Scientist: The target is a bacterial DUF5615 domain-containing protein.

Target sequence: MPRTIRFHLDENCSKSICEGLRRRGVDVSTTPEAGLAGSGDEQQLAHCLANGRVLFTQDRDFLRLDAQGVPHAGVVYCVKDTKSVGELIQCLVLIWEIYEPADLAGRVEYP

Starting minibinder: PPPPPPEARARTRRIFRRLAERLAQRAGPEKVELFVQRIRQVFGDDDDDDDKEEDEEDLPKMRRYFFRLYREILA

Co-folded model of the target and the binder:
């Protein structure tokens, strides 16, 4: 039985990304909704791992944490200001359609 | 650099296949042929060979190209 990707958006992501994903039926949480506003990046990764969510971020610090061996359920990283909100939504929906959680666990993907 | 683990290559092939199947559904067989042909042009014809020299770092770049090309073909 296939399993569907569930995302978590870090605090700095545009709320329009969350709204666009949700309109398309994608399961998304955000750092403010999780009660994690102001928490450190490692704490956010630990939250994502505990809840089986792939983090979407534009903050390079999460790439550093991955390189240091901090465990996570997957990271999708996009360089800031390289894609519009609409393009980001399209990329994330495509990942949601094509990938399974096991394809991203512990890995970083670059749309 | 060491060769990619078999799982990493299998995952990349699986992602390619799923994109091609999705493209067939949305845009038809002509677009799938274009997708496959472009991938072969960039990464070569012998992508199932036994002495491939690709390392593990090349596979994520291939997948990124797959997604980019898919979106371009659908645009």
């Amino acid at each position: 039985m296939p399993r569907t990707i569930r995302f978590h958006l870090d605090e700095n992501c545009s709320k329009s990304i969350c709204e666009g994903l949700r309109r398309r039926g994608v399961d998304v949480s955000t750092t403010p909704e999780a009660g994690l506003a102001g928490s450190g990046d490692e704490q956010q990764l630990a939250h994502c791992l505990a809840n089986g969510r792939v983090l979407f971020t534009q903050d390079r610090d999460f790439l550093r944490l991955d390189a240091q061996g901090v465990p996570h359920a997957g990271v999708v990283y996009c360089v800031k200001d390289t894609k519009s909100v609409g393009e980001l939504i399209q990329c994330l929906v495509l990942i949601w359609e094509i990938y399974e959680p096991a394809d991203l666990a512990g890995r970083v993907e670059y749309p | 650099p060491p060769p990619p683990p078999p799982e990493a290559r299998a995952r990349t092939r699986r992602i390619f296949r799923r994109l091609a199947e999705r493209l067939a559904q949305r845009a038809g067989p002509e677009k799938v042929e274009l997708f496959v042909q472009r991938i072969r042009q960039v990464f070569g014809d012998d992508d199932d060979d036994d002495d491939k020299e690709e390392d593990e770092e090349d596979l994520p770049k291939m997948r990124r190209y797959f997604f980019r090309l898919y979106r371009e073909i659908l645009a």

All structures and outcomes here are computed, and none comes from a measurement.

The first variant is I15M/R22K/R64V. Binder I15 rests on target I98 and Y99, R22 pairs with target E97, and R64 lies against target Y110 and P111. What happens?

Colleague: Predicted affinity decreases. M15 keeps the same partners, but K22 loses the salt bridge and V64 only grazes Y110. Either loss could contribute.

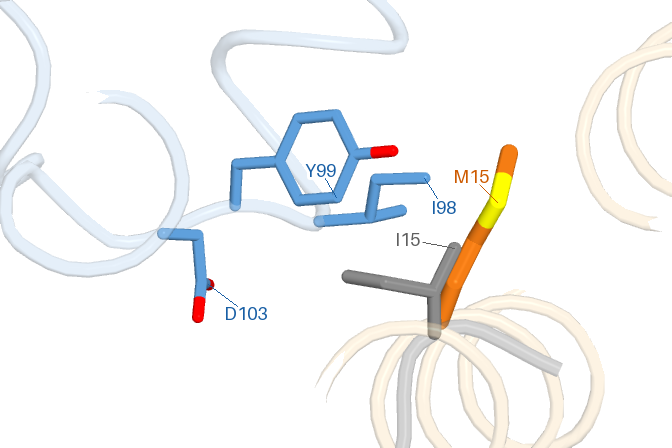
I15M beside target I98, Y99 and D103, with the old side chain gray, the new one orange and target residues blue. Here and below, any dashes link polar atoms that lie close in one sampled model; the discussion ignores those that don't recur across predictions.

Scientist: Binder R63, in helix 3, forms a salt bridge with target E109. What about R63K?

Colleague: It is predicted to be deleterious. Lysine keeps the bridge, so the contacts don't explain why, though arginine's broader charged group may fit better.

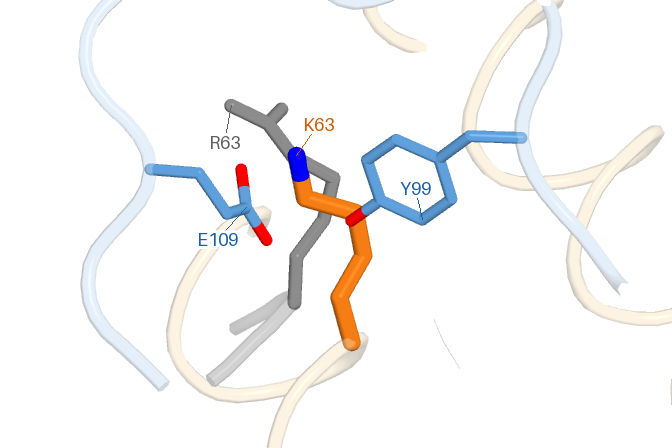
R63K with target Y99 and E109.

Scientist: And I15W, at the helix 1 position touching target I98 and Y99?

Colleague: It comes out far behind in the prediction, with no reliable binding pose. Tryptophan is probably too bulky for the space isoleucine fills.

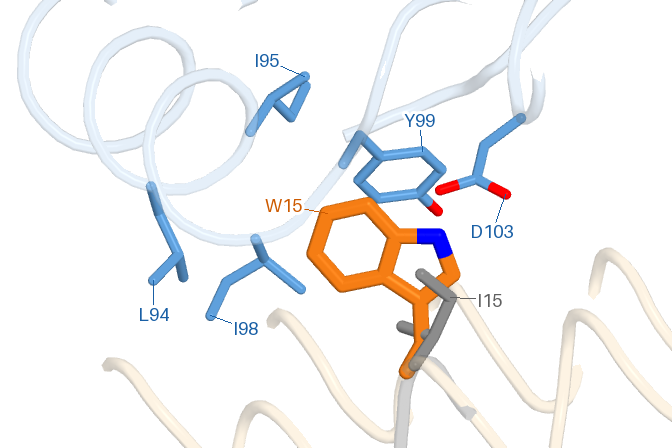
I15W, laid onto the earlier pose, with target L94, I95, I98, Y99 and D103.

Scientist: Next is R14E/R22E/F67I. The arginines pair with target D103 and E97, and F67 sits on target L94, I95 and Y99.

Colleague: It is predicted to destabilize the complex greatly, leaving the binding mode uncertain. Glutamates would face acidic partners, and isoleucine would cover less hydrophobic surface, but these effects can't be separated.

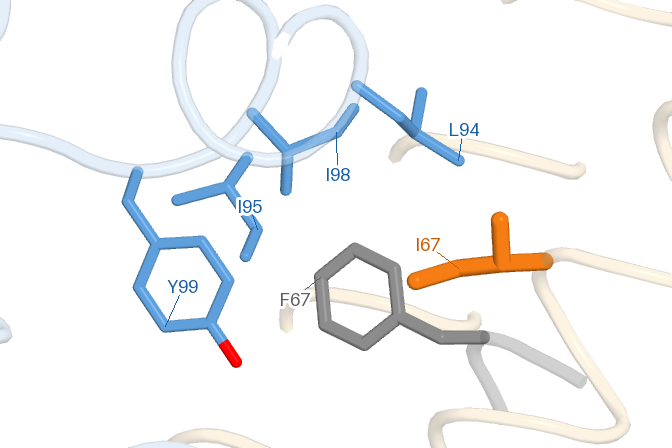
F67I with target L94, I95, I98 and Y99.

Scientist: What about R18K/R64M? R18 hydrogen-bonds to the target's I98 backbone and bridges to E100 and D103, while R64 touches Y110 and P111.

Colleague: The pair is predicted to be neutral, so the baseline stays. K18 retains the hydrogen bond and the E100 bridge, and M64 still meets Y110. That may be enough to make the lost D103 and P111 contacts dispensable.

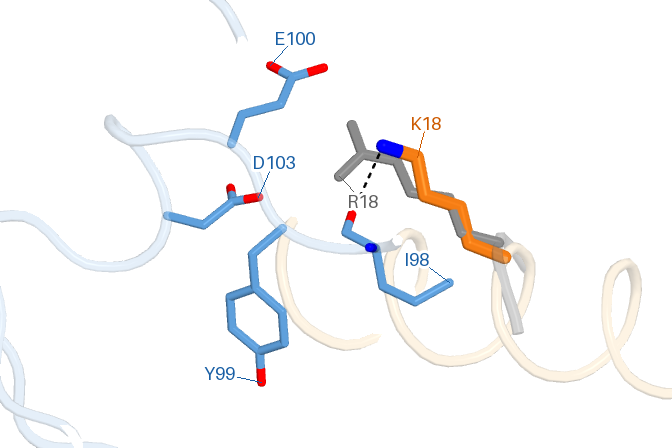
R18K with target I98, Y99, E100 and D103.

Scientist: Then R11M/R64Q. R11 lies against target D103 and the similarly charged R107, and R64 against Y110 and P111.

Colleague: Predicted affinity increases, and this becomes the baseline. M11 keeps both contacts without putting a positive charge beside R107, and Q64 adds a hydrogen bond to the Y110 backbone. Either or both could account for the gain.

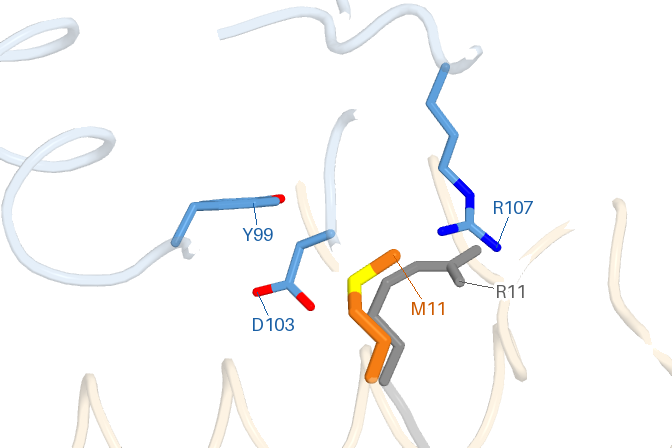
R11M with target Y99, D103 and R107.

Scientist: Binder R26, in helix 1, has no lasting contact with the target. What does R26L do?

Colleague: It is predicted to be beneficial and is carried forward. L26 makes no lasting contact either, though binder F67 trades target I98 for P111. The contacts offer no clear explanation, and the effect may be indirect.

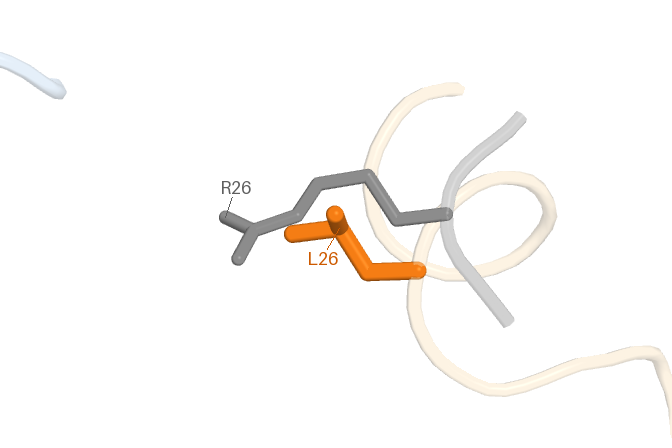
R26L, with no target residue close enough to be drawn.

Scientist: How about I15F/R63Y? I15 touches target I98 and Y99, and R63 pairs with E109 near R107.

Colleague: It is predicted to be very harmful, and no dependable pose emerges. Phenylalanine may crowd position 15, as tryptophan seemed to, while tyrosine cannot form the E109 salt bridge.

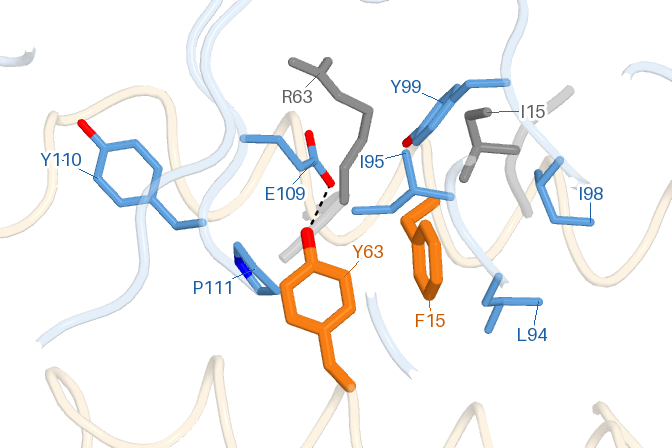
I15F/R63Y with target L94, I95, I98, Y99, E109, Y110 and P111.

Scientist: Now R14Y/R68M. R14 pairs with target D103, and in this baseline R68 hydrogen-bonds to the target's P111 backbone, near K83.

Colleague: Predicted affinity decreases sharply. Neither new residue holds on to the target, and binder R18 and Q64 also lose their bonds to E100 and Y110. Removing these polar links may loosen both contacting helices.

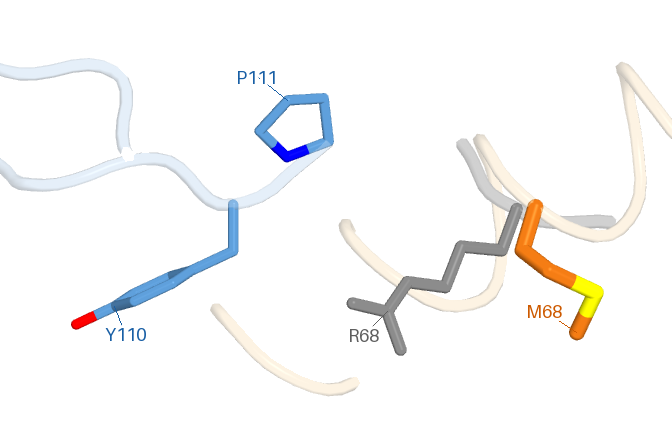
R68M with target Y110 and P111.

Scientist: And R14Q/R71A? R14 has its D103 bridge, while R71 now pairs with target E87, touches C91 and sits near K83.

Colleague: That comes out behind in the prediction. Q14 only brushes D103, and A71 loses contact. The lost salt bridges plausibly outweigh any relief from repulsion with K83.

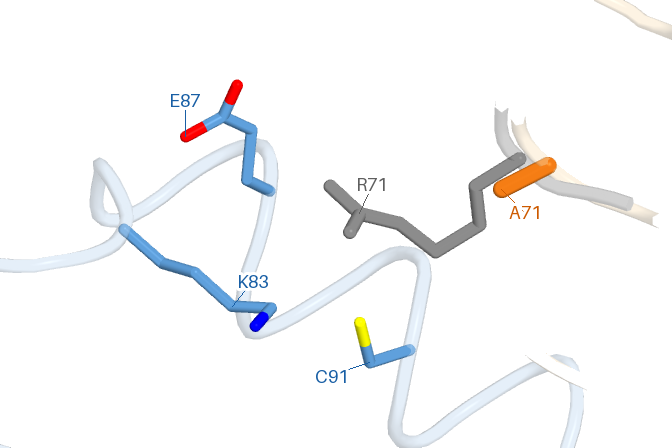
R71A with target K83, E87 and C91.

Scientist: In L19K/R63I, the old leucine rests on target L94 and I98, and the old arginine pairs with E109. How does it fare?

Colleague: It is predicted to be strongly deleterious, with no trustworthy placement on the target. Lysine would bring a charge into a hydrophobic patch, and isoleucine would give up the salt bridge. Both are possible causes.

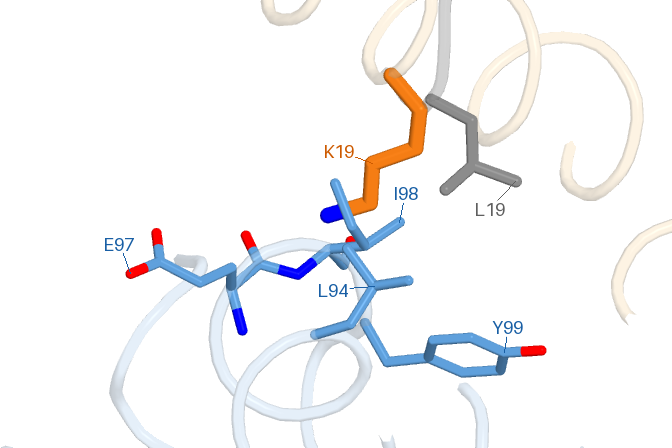
L19K, laid onto the earlier pose, with target L94, E97, I98 and Y99.

Scientist: M11 lies against target D103 and R107. What about M11E?

Colleague: Predicted affinity decreases steeply. E11 gains a salt bridge with R107 but sits against the negative D103, and binder R63 loses its bridge to E109. With both charges so close, position 11 seems best left uncharged.

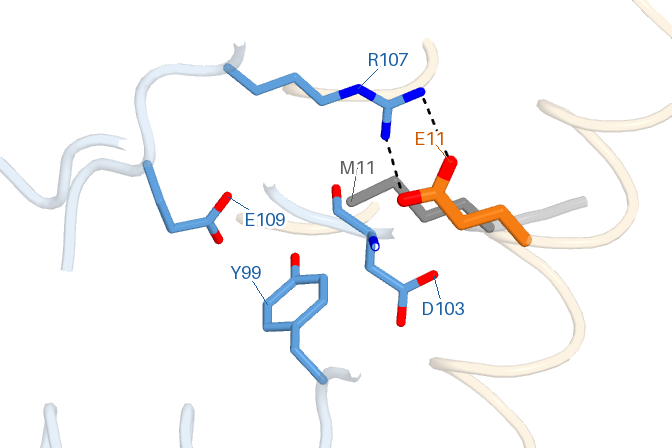
M11E with target Y99, D103, R107 and E109.

Scientist: Next is P3T/A8D/V32A. P3, in a loop, grazes target A102, A8 grazes target R107, and V32, in helix 2, has no persistent target contact.

Colleague: It is predicted to stabilize the complex and becomes the baseline. D8 forms a salt bridge with R107, while T3 and A32 make no sustained contact. Unlike E11, D8 appears to reach R107 without meeting D103. That is a plausible reason, though no variant isolates it.

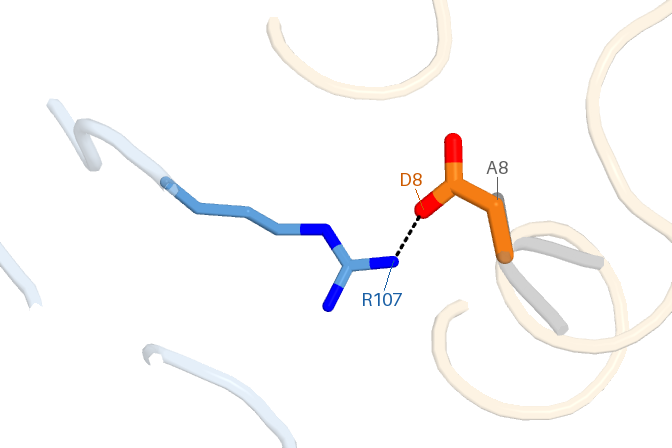
A8D with target R107.

Scientist: What of R18L/Q64D? R18 touches target P2 and I98, bonds to the I98 backbone and pairs with E100. Q64 bonds to the Y110 backbone.

Colleague: It falls far behind in the prediction, and its pose is unresolved. Leucine cannot make the polar bonds that arginine and lysine share at 18. Aspartate is shorter than glutamine and lacks its hydrogen-bond donor, which may also matter.

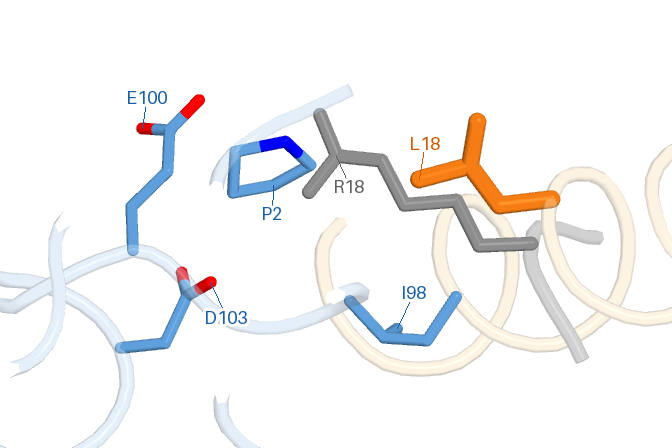
R18L with target P2, I98, E100 and D103.

Scientist: And R22L/Q64W/R71Y? R22 touches target M1 and pairs with E97, Q64 bonds to Y110, and R71 touches C91 near K83.

Colleague: It is predicted to be highly deleterious. L22 meets M1 and E97, W64 lies on Y110 and P111, and Y71 reaches Q90 and L94 and bonds to the C91 backbone. The added packing apparently fails to replace the E97 bridge and Y110 hydrogen bond, or the large rings fit poorly.

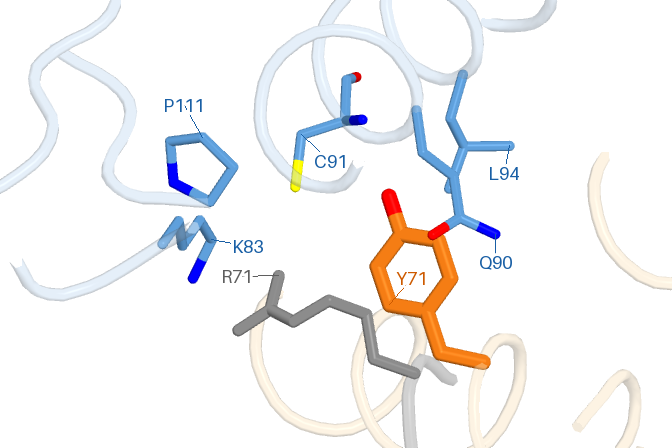
R71Y with target K83, Q90, C91, L94 and P111.

Scientist: What happens with L19M, where leucine touches target L94 and I98?

Colleague: It is predicted to be harmless but no gain, so leucine stays. M19 keeps I98 and loses L94, suggesting that a similarly sized hydrophobic side chain can serve here.

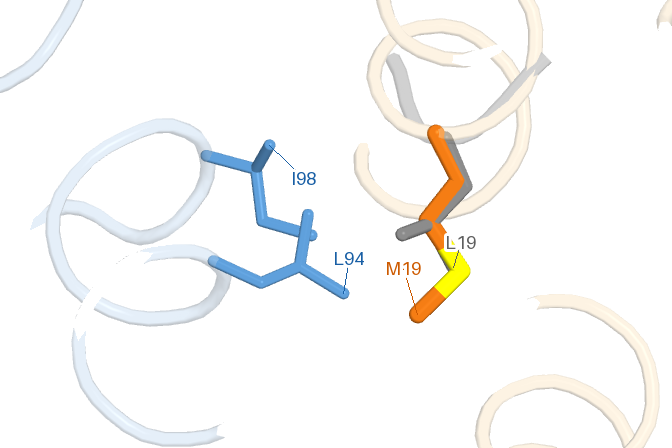
L19M with target L94 and I98.

Scientist: Then L19F/R63V/Q64M. L19 rests on target L94 and I98, R63 pairs with E109, and Q64 bonds to Y110.

Colleague: Predicted affinity decreases greatly. F19 keeps leucine's partners, but V63 only skims Y99, M64 loses contact, and binder R71 leaves C91. Methionine at 64 was tolerated earlier alongside R18K, so I suspect the lost E109 bridge or phenylalanine's bulk more.

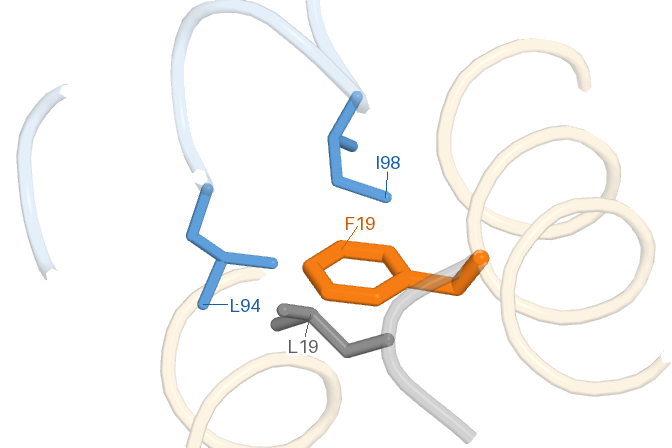
L19F with target L94 and I98.

Scientist: Which design is best overall?

Colleague: The one carrying P3T/A8D/R11M/R26L/V32A/R64Q. It comes out far ahead of the start in the prediction, with a confidently modelled interface.

Final sequence: PPTPPPEDRAMTRRIFRRLAERLAQLAGPEKAELFVQRIRQVFGDDDDDDDKEEDEEDLPKMRQYFFRLYREILA

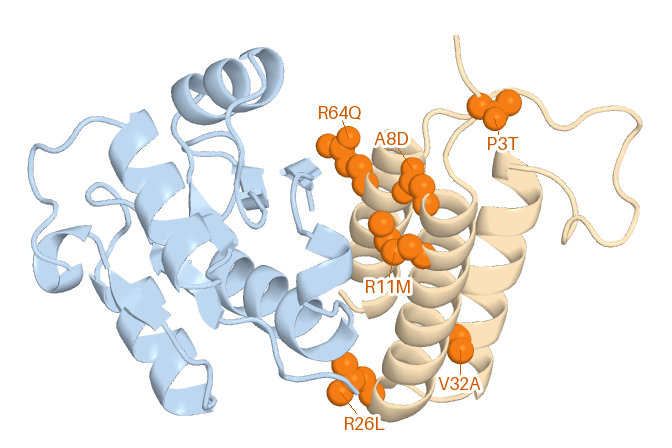
The final complex, with the target pale blue, the binder pale orange and side chains that differ from the start as orange spheres.

Scientist: So what does this target want from a binder?

Colleague: The predictions favor a hydrophobic center, with binder I15, L19, F67 and Y70 covering target L94, I95, I98 and Y99. Moderate, nonaromatic side chains suit 15 and 19.

Around that center, they favor positive residues at binder 14, 18, 22 and 63, facing target D103, E100, E97 and E109. Arginine is the safest choice, although lysine appears tolerable at 18. The best design also places D8 and an uncharged M11 by target R107, Q64 at the Y110 backbone and R71 against C91. Leucine is favored at 26, despite lying off the interface.

They disfavor aromatic bulk at 15, charge at 11 and probably at 19, and giving up the surrounding salt bridges for extra packing. Much of this rests on combined edits, so the clearest single-position evidence is at 11, 15, 19, 26 and 63.